# Designing a two-helix binder against the GlpE active-site face

The target is the bacterial thiosulfate sulfurtransferase GlpE, a small rhodanese that handles sulfur through an active-site cysteine. The chosen site poses a mixed chemical problem. Target residues M28, M31, F32, V33, P48 and W50 offer greasy surface, but acidic E27, E29 and D49 and basic R75, R78, R79 and R112 sit among them. A binder must cover the first group while matching the charges of the second.

Target sequence: MRHLNPKEAYDFLQANPEAVFIDVRSEMEHMFVGHPRGSILIPWVDGPDWEINPHFVAHVRKAASVNRPIVLICRSGRRSADAGLVLENAGLSDIYNVAHGFEGDLDDTHHRNSHNGWRFDGLPWAQT

The starting minibinder is 65 residues long and meets the site with two helices and a short C-terminal tail.

Starting binder: QELLDEDEDDEDEEKRRKEMIKLYNELKKRLKIFKKAKSDEEKSLIREAQSELISAYLEYIDPLD

Here is the predicted structure of the unmutated complex.
Amino acid sequence: MRHLNPKEAYDFLQANPEAVFIDVRSEMEHMFVGHPRGSILIPWVDGPDWEINPHFVAHVRKAASVNRPIVLICRSGRRSADAGLVLENAGLSDIYNVAHGFEGDLDDTHHRNSHNGWRFDGLPWAQT
Amino acid sequence: QELLDEDEDDEDEEKRRKEMIKLYNELKKRLKIFKKAKSDEEKSLIREAQSELISAYLEYIDPLD
């Protein structure tokens, strides 16, 4: 699995229109916080039970088909890295993780979107 | 001592889990309303009205990162 910063991931997606851009956050995050444009939602963990989605690999295979690059994004890169490892262990390849995610890392005052992340970098996103 | 610590940790974990389920269910109701909204302006008003509840949810899921 390769790790790309948000600008690198955006450039990769523009250069590779066959790639599948997957948001692995909860539905509430995707809809209420907002999401990267062009992403599809396949939650890695979601409520009410907050357990790993047992259908995650099957949903990704259905979305990606055979031989499409897969770009994963979450809040700050942790969930999407874990999801990418599970996909590799299931036999999928050509997997990319967006480092720092959509909202970016926590800063010293416990805020996000302050120094890194897809939204901080000014990349295309929506909250509607 | 050890037994007391285990019981306290289990009780705190169960309380936290119940709070997360309650928060999820409340926001899911608001999400249904949000999805039915016919304009971006109406959606923005719904999101703004739920801002405290959304913030509480994001704090509870922060460890998932």
């Amino acid at each position: 699995m390769r790790h790309l910063n948000p600008k690198e991931a955006y450039d990769f997606l523009q250069a590779n229109p066959e790639a599948v851009f997957i948001d692995v956050r909860s539905e509430m995050e995707h809809m209420f916080v907002g999401h990267p444009r062009g992403s599809i939602l396949i939650p890695w963990v979601d409520g009410p039970d907050w357990e790993i989605n047992p259908h995650f690999v099957a949903h990704v295979r259905k979305a990606a088909s055979v031989n499409r690059p897969i770009v994963l994004i979450c809040r700050s890169g942790r969930r999407s890295a874990d999801a990418g490892l599970v996909l590799e262990n299931a036999g999928l390849s050509d997997i990319y993780n967006v480092a720092h995610g959509f909202e970016g890392d926590l800063d010293d005052t416990h805020h996000r979107n302050s120094h890194n992340g897809w939204r901080f970098d000014g990349l295309p996103w929506a909250q509607t | 001592q050890e037994l007391l610590d285990e019981d306290e940790d289990d009780e705190d974990e169960e309380k936290r889990r119940k709070e997360m389920i309650k928060l999820y269910n409340e926001l899911k109701k608001r999400l249904k309303i949000f999805k039915k909204a016919k304009s971006d302006e109406e959606k923005s008003l719904i999101r703004e009205a739920q801002s405290e509840l959304i913030s509480a949810y994001l704090e509870y899921i922060d460890p998932l990162d």

All structures and outcomes here are computed by a prediction model, not measured, and real binding may differ. Each round is compared with the incumbent, the best design so far.

## 1. L31M + P63S

Together, L31M and P63S are predicted to destabilize the complex, so the starting design remained the incumbent. Binder L31, in helix 1, lay against target E27, M28, M31 and F32; M31 kept only the two methionines. Near the end of helix 2, P63 had made only a marginal contact with target R78, and S63 made no lasting one. The lost contact with F32 may matter, but the pair cannot be separated.

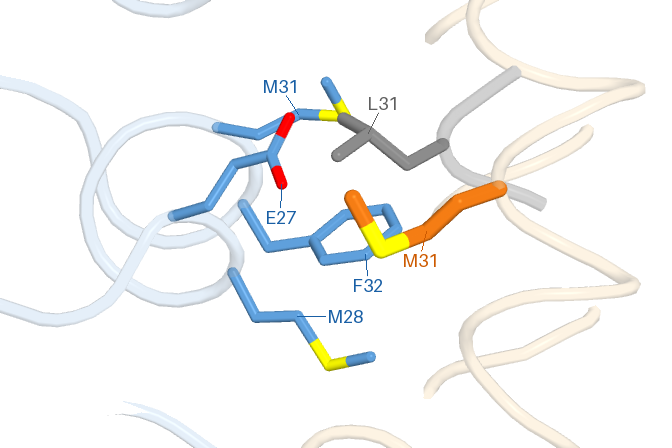
Binder change L31M near target E27, M28, M31 and F32, with the old side chain in gray, the new one in orange and target residues in blue. Only one of the repeated predictions is pictured each time, with dashes for its possible hydrogen bonds; the text counts only contacts that most of the models share.

## 2. M20H

M20H is predicted to stabilize the complex, and it was carried forward as the new incumbent. In helix 1, M20 had rested on target W50. H20 kept that contact and added side-chain hydrogen bonds to W50 and to the backbone of P48. A plausible reason is that histidine is both aromatic and polar, so it can do what methionine's greasy chain cannot. The binder's tail residue D65 also gained a backbone hydrogen bond with target S76.

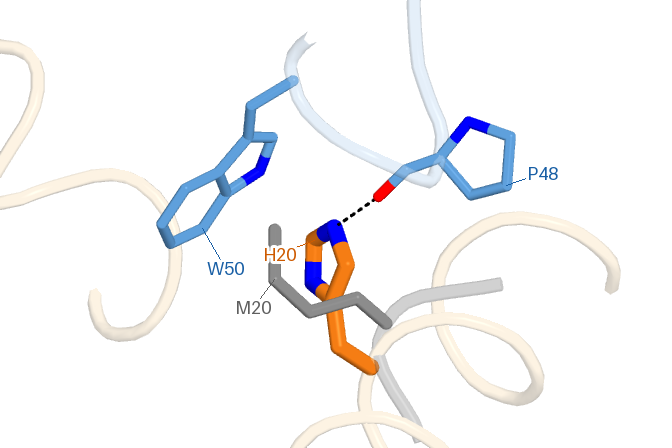
Binder change M20H beside target P48 and W50.

## 3. L27I + D40V

The double change L27I and D40V is predicted to be strongly deleterious; the incumbent stayed. L27, in helix 1, had covered target M28, while D40, at the start of helix 2, had touched target T128. The model gave no trustworthy arrangement for the variant, so its contacts cannot explain the result. D40V does swap a charged side chain for a greasy one, but either change could be responsible.

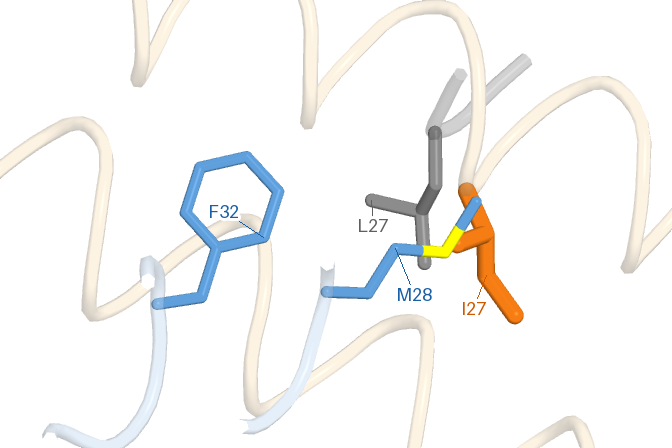
Binder change L27I laid onto the earlier design's pose, near target M28 and F32.

## 4. I54M + I61E

With I54M and I61E, both in helix 2, the modelled interaction gets much weaker, and the incumbent was kept. M54 actually reached more of the target than I54 had, touching M28 and E29 as well as F32. I61 had sat against E29 and W50, whereas E61 held no stable contact. Placing a negative charge near acidic E29 is a likely problem, though I54M was not tested alone. The binder's D62 also lost its salt bridge with target R75.

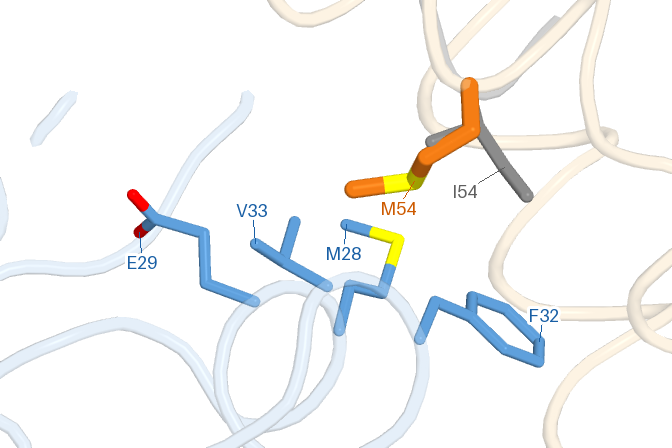
Binder change I54M near target M28, E29, F32 and V33.

## 5. Y24H

Y24H is predicted to be neutral, so it was not carried forward. Y24 lies in helix 1, against target M28, G47 and P48, and H24 touched the same three residues. Both side chains are aromatic with some polarity, which may be why the swap cost so little.

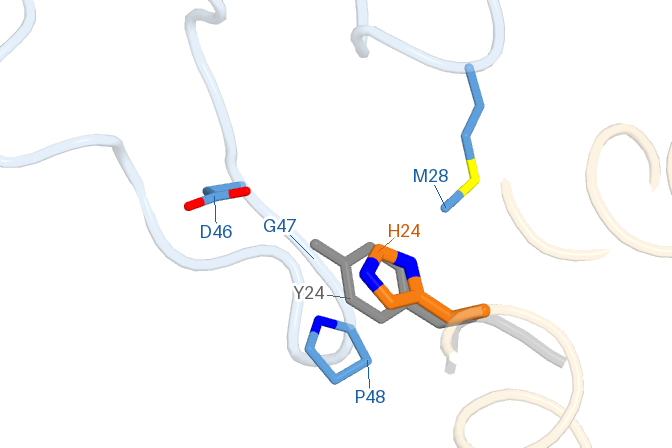
Binder change Y24H near target M28, D46, G47 and P48.

## 6. R17M + F34L

The R17M and F34L variant ranks far lower in the predictions, leaving the incumbent in place. Early in helix 1, R17 had formed a salt bridge with target D49, which M17 hardly approached. Near the end of that helix, L34 still met target M31 and F32, as F34 had, but without an aromatic ring. Elsewhere, the binder's R47 lost its hydrogen bonds to the backbones of F32 and Q127, gaining one to that of T128. Losing the charge at 17 or the ring at 34 might explain the drop; this round cannot say which.

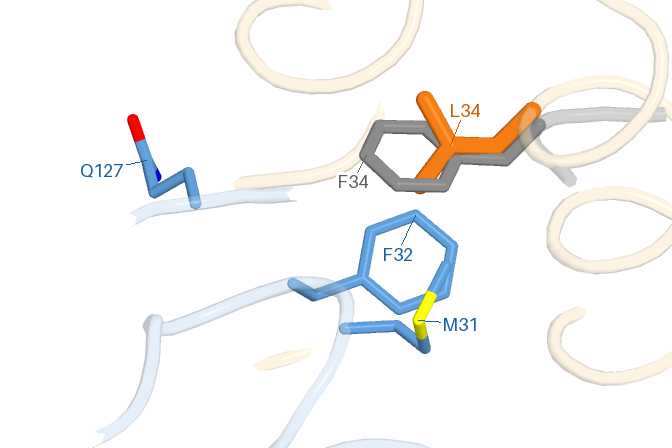
Binder change F34L near target M31, F32 and Q127.

## 7. R17K

R17K is predicted to be harmless but no improvement, and the incumbent held. Although lysine keeps the positive charge, K17 made no lasting contact with target D49, so the salt bridge of R17 disappeared. That suggests this salt bridge contributes little by itself. Other contacts shifted too: the binder's K28 picked up a salt bridge with target E27, while D65 lost its backbone hydrogen bonding with S76.

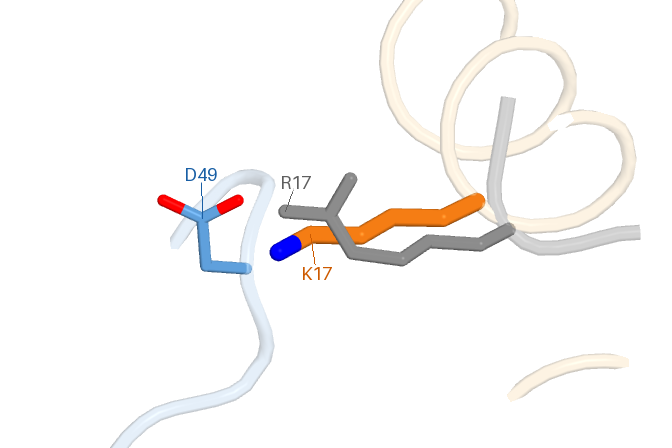
Binder change R17K beside target D49.

## 8. D40K + R47Q

Changing D40 to lysine and R47 to glutamine is predicted to be severely harmful, and the incumbent survived. Both positions are in helix 2. D40 had touched target T128, and the side chain of R47 had hydrogen-bonded to the backbones of F32 and Q127. No reliable pose emerged for the variant. One possible cause is that glutamine is shorter than arginine and uncharged, but D40K reversed a charge at the same time.

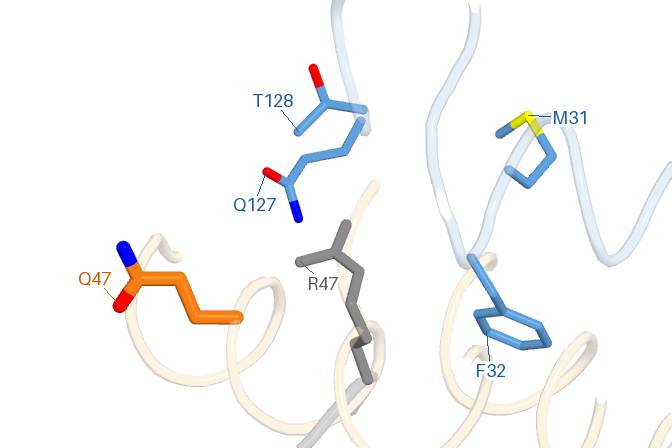
Binder change R47Q laid onto the earlier design's pose, near target M31, F32, Q127 and T128.

## 9. L31Y

L31Y, tested alone, is predicted to destabilize the complex greatly; it was dropped. Y31 gained a hydrogen bond to target E27 and touched M28, but it gave up the contact with F32 that L31 had made. The neighbouring K35 of the binder also lost its salt bridge with E27. Tyrosine is bulkier than leucine, and probably disturbs this crowded stretch more than its new hydrogen bond repays.

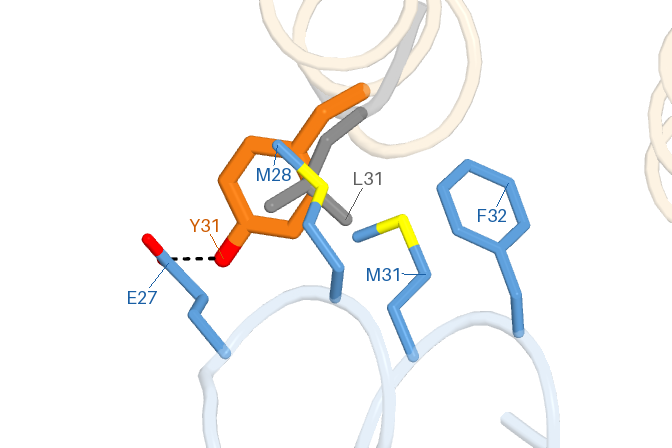
Binder change L31Y near target E27, M28, M31 and F32.

## 10. L58Y

L58Y is predicted to be deleterious, and the incumbent stayed. In the middle of helix 2, L58 had covered target V33 and R75. Y58 kept its backbone hydrogen bond to R75 and gained many contacts, including hydrogen bonds to S26 and D46, yet lost V33. The whole binder shifted on the target. The larger side chain probably does not fit the old arrangement, and new contacts did not make up for that.

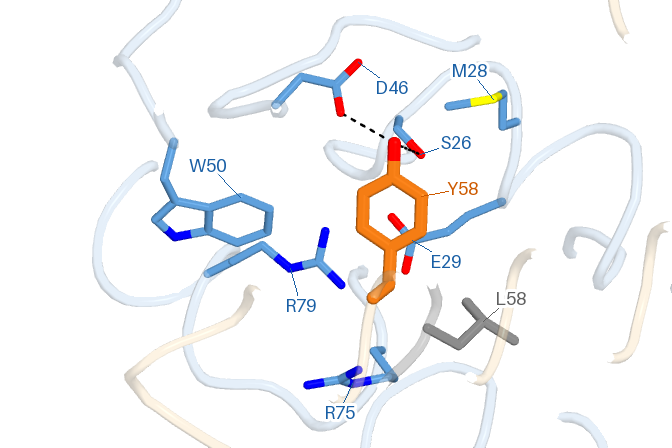
Binder change L58Y near target S26, M28, E29, D46, W50, R75 and R79.

## 11. K35D + D65K

Under K35D and D65K, the modelled interaction becomes far weaker, so neither change was kept. K35, in helix 1, had paired with target E27; D65, in the C-terminal tail, had paired with R112 and hydrogen-bonded to S76. Each change reverses a charge and sets like against like, a probable reason for the loss. The variant's pose was too uncertain to show which mattered more.

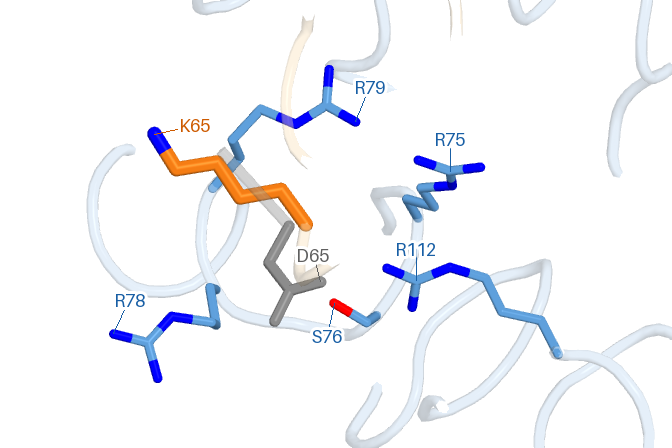
Binder change D65K near target R75, S76, R78, R79 and R112.

## 12. L27A + L64F

Making L27 alanine and L64 phenylalanine is predicted to be highly deleterious; the incumbent was retained. L27 had covered target M28 from helix 1, and L64, near the end of helix 2, had lain against W50 and R79. Alanine removes most of the greasy surface at 27, while phenylalanine adds bulk at 64. Either could hurt, and the model offered no dependable pose to decide between them.

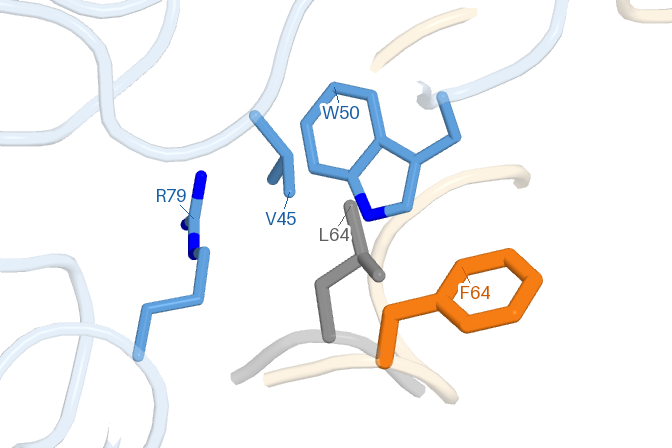
Binder change L64F near target V45, W50 and R79.

## 13. Y24H + L31I

Y24H combined with L31I is predicted to be very harmful, and the incumbent stood. H24 again touched target M28, G47 and P48, just as Y24 had. I31 still reached E27, M31 and F32, and added M28. Since Y24H alone was neutral, suspicion falls on L31I, although the contacts at 31 do not show why. Farther off, the binder's F34 lost target F32 and D40 lost T128.

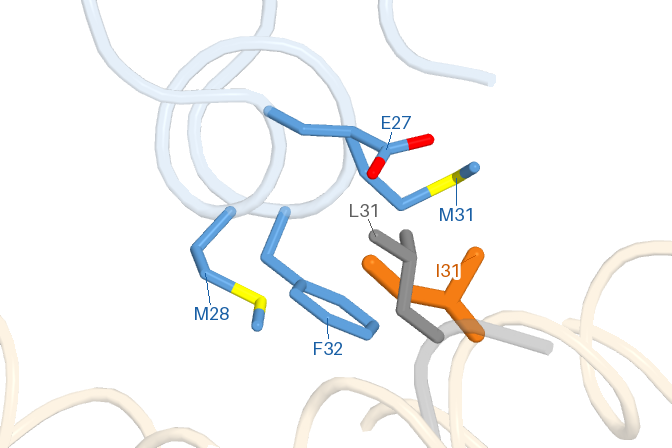
Binder change L31I, from the pair with Y24H, near target E27, M28, M31 and F32.

## 14. I61E + D65E

Both changes, I61E in helix 2 and D65E in the tail, introduce glutamate, and together they are predicted to destabilize the complex badly. The incumbent remained. I61 had covered target E29 and W50; D65 had bonded with S76 and R112. D65E keeps the negative charge but lengthens the side chain, whereas I61E puts a charge beside acidic E29. The latter looks the likelier fault, but no confident structure was available to test it.

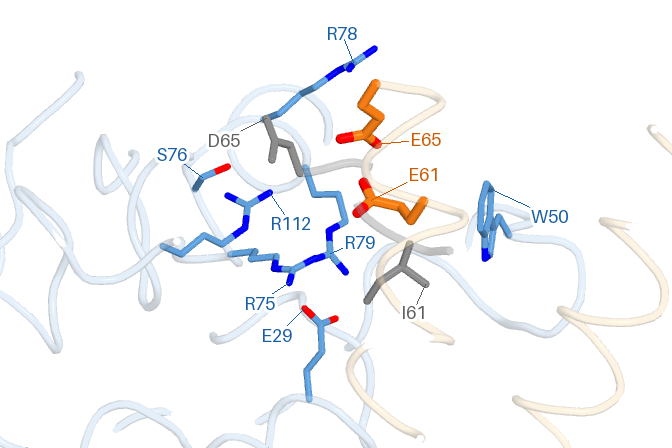
Binder changes I61E and D65E laid onto the earlier design's pose, near target E29, W50, R75, S76, R78, R79 and R112.

## 15. L31I

By itself, L31I is predicted to rank far below the incumbent, which was kept. I31 still touched target M28, M31 and F32, losing only E27 from the contacts of L31. Isoleucine is as greasy as leucine and the same size but branches differently, so shape may be what counts here. The binder's R47 also lost its hydrogen bonds to the backbones of F32 and Q127.

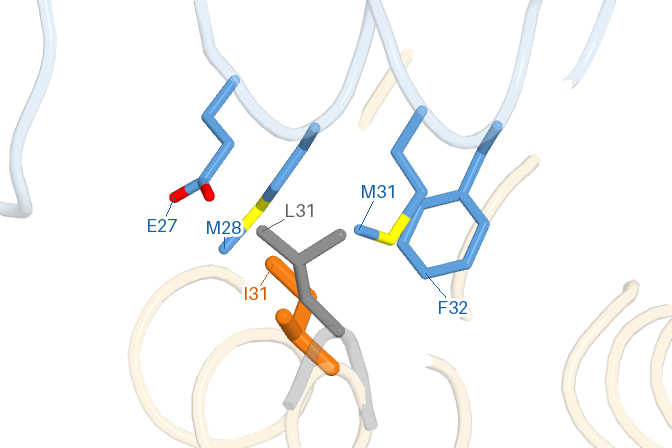
Binder change L31I, made alone, near target E27, M28, M31 and F32.

## 16. R17H + N25Y

R17H and N25Y, both in helix 1, are predicted to be beneficial together, and the pair became the new incumbent. H17 replaced the salt bridge of R17 with a hydrogen bond to the same target residue, D49. N25 had made no steady contact, while Y25 lay against P48. The added aromatic surface may help, but neither change was tried alone.

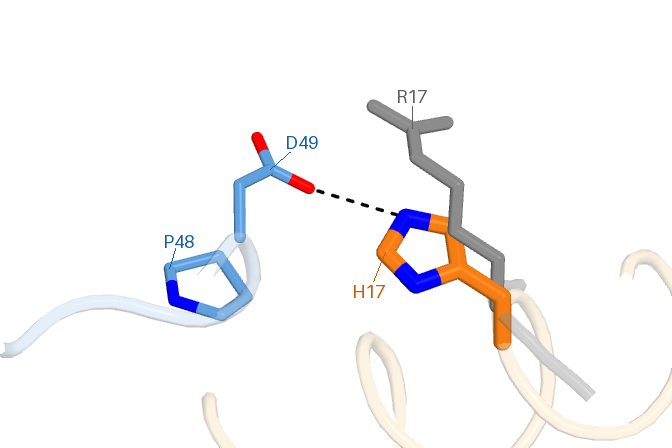
Binder change R17H near target P48 and D49.

## The final design and what the site favors

The best design overall carries M20H, R17H and N25Y, and is predicted to bind far better than the starting one.

Final binder: QELLDEDEDDEDEEKRHKEHIKLYYELKKRLKIFKKAKSDEEKSLIREAQSELISAYLEYIDPLD

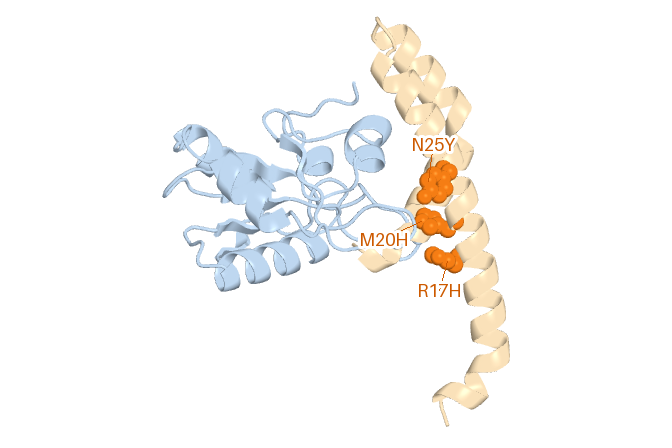
The whole final complex, with the target in pale blue, the binder in pale orange and the side chains that differ from the start as orange spheres.

The predictions favor a greasy centre framed by matched charges. In helix 1, position 31 wants leucine: isoleucine and tyrosine each failed alone, and methionine failed alongside P63S. Leucine at 27 and phenylalanine at 34 cover target M28, M31 and F32, but their replacements were tested only in pairs, so those preferences are tentative.

Toward target P48, W50 and D49, polar aromatic side chains look promising. Histidine at 20 helped by itself, histidine at 17 and tyrosine at 25 helped as a pair, and position 24 accepted either tyrosine or histidine.

In helix 2, leucine at 58 is favored over tyrosine. Position 61 seems to need a greasy side chain against target W50 and E29, since both pairs containing glutamate there did badly. Lysine at 35 suits target E27, and aspartate at 65 suits S76 and R112; reversing both charges together was costly. Arginine at 47 and aspartate at 40 are best left alone until each is tested singly.

The main things to avoid are negative charge near E27 or E29, positive charge near R112, and added bulk at 31 or 58, even when it brings new contacts.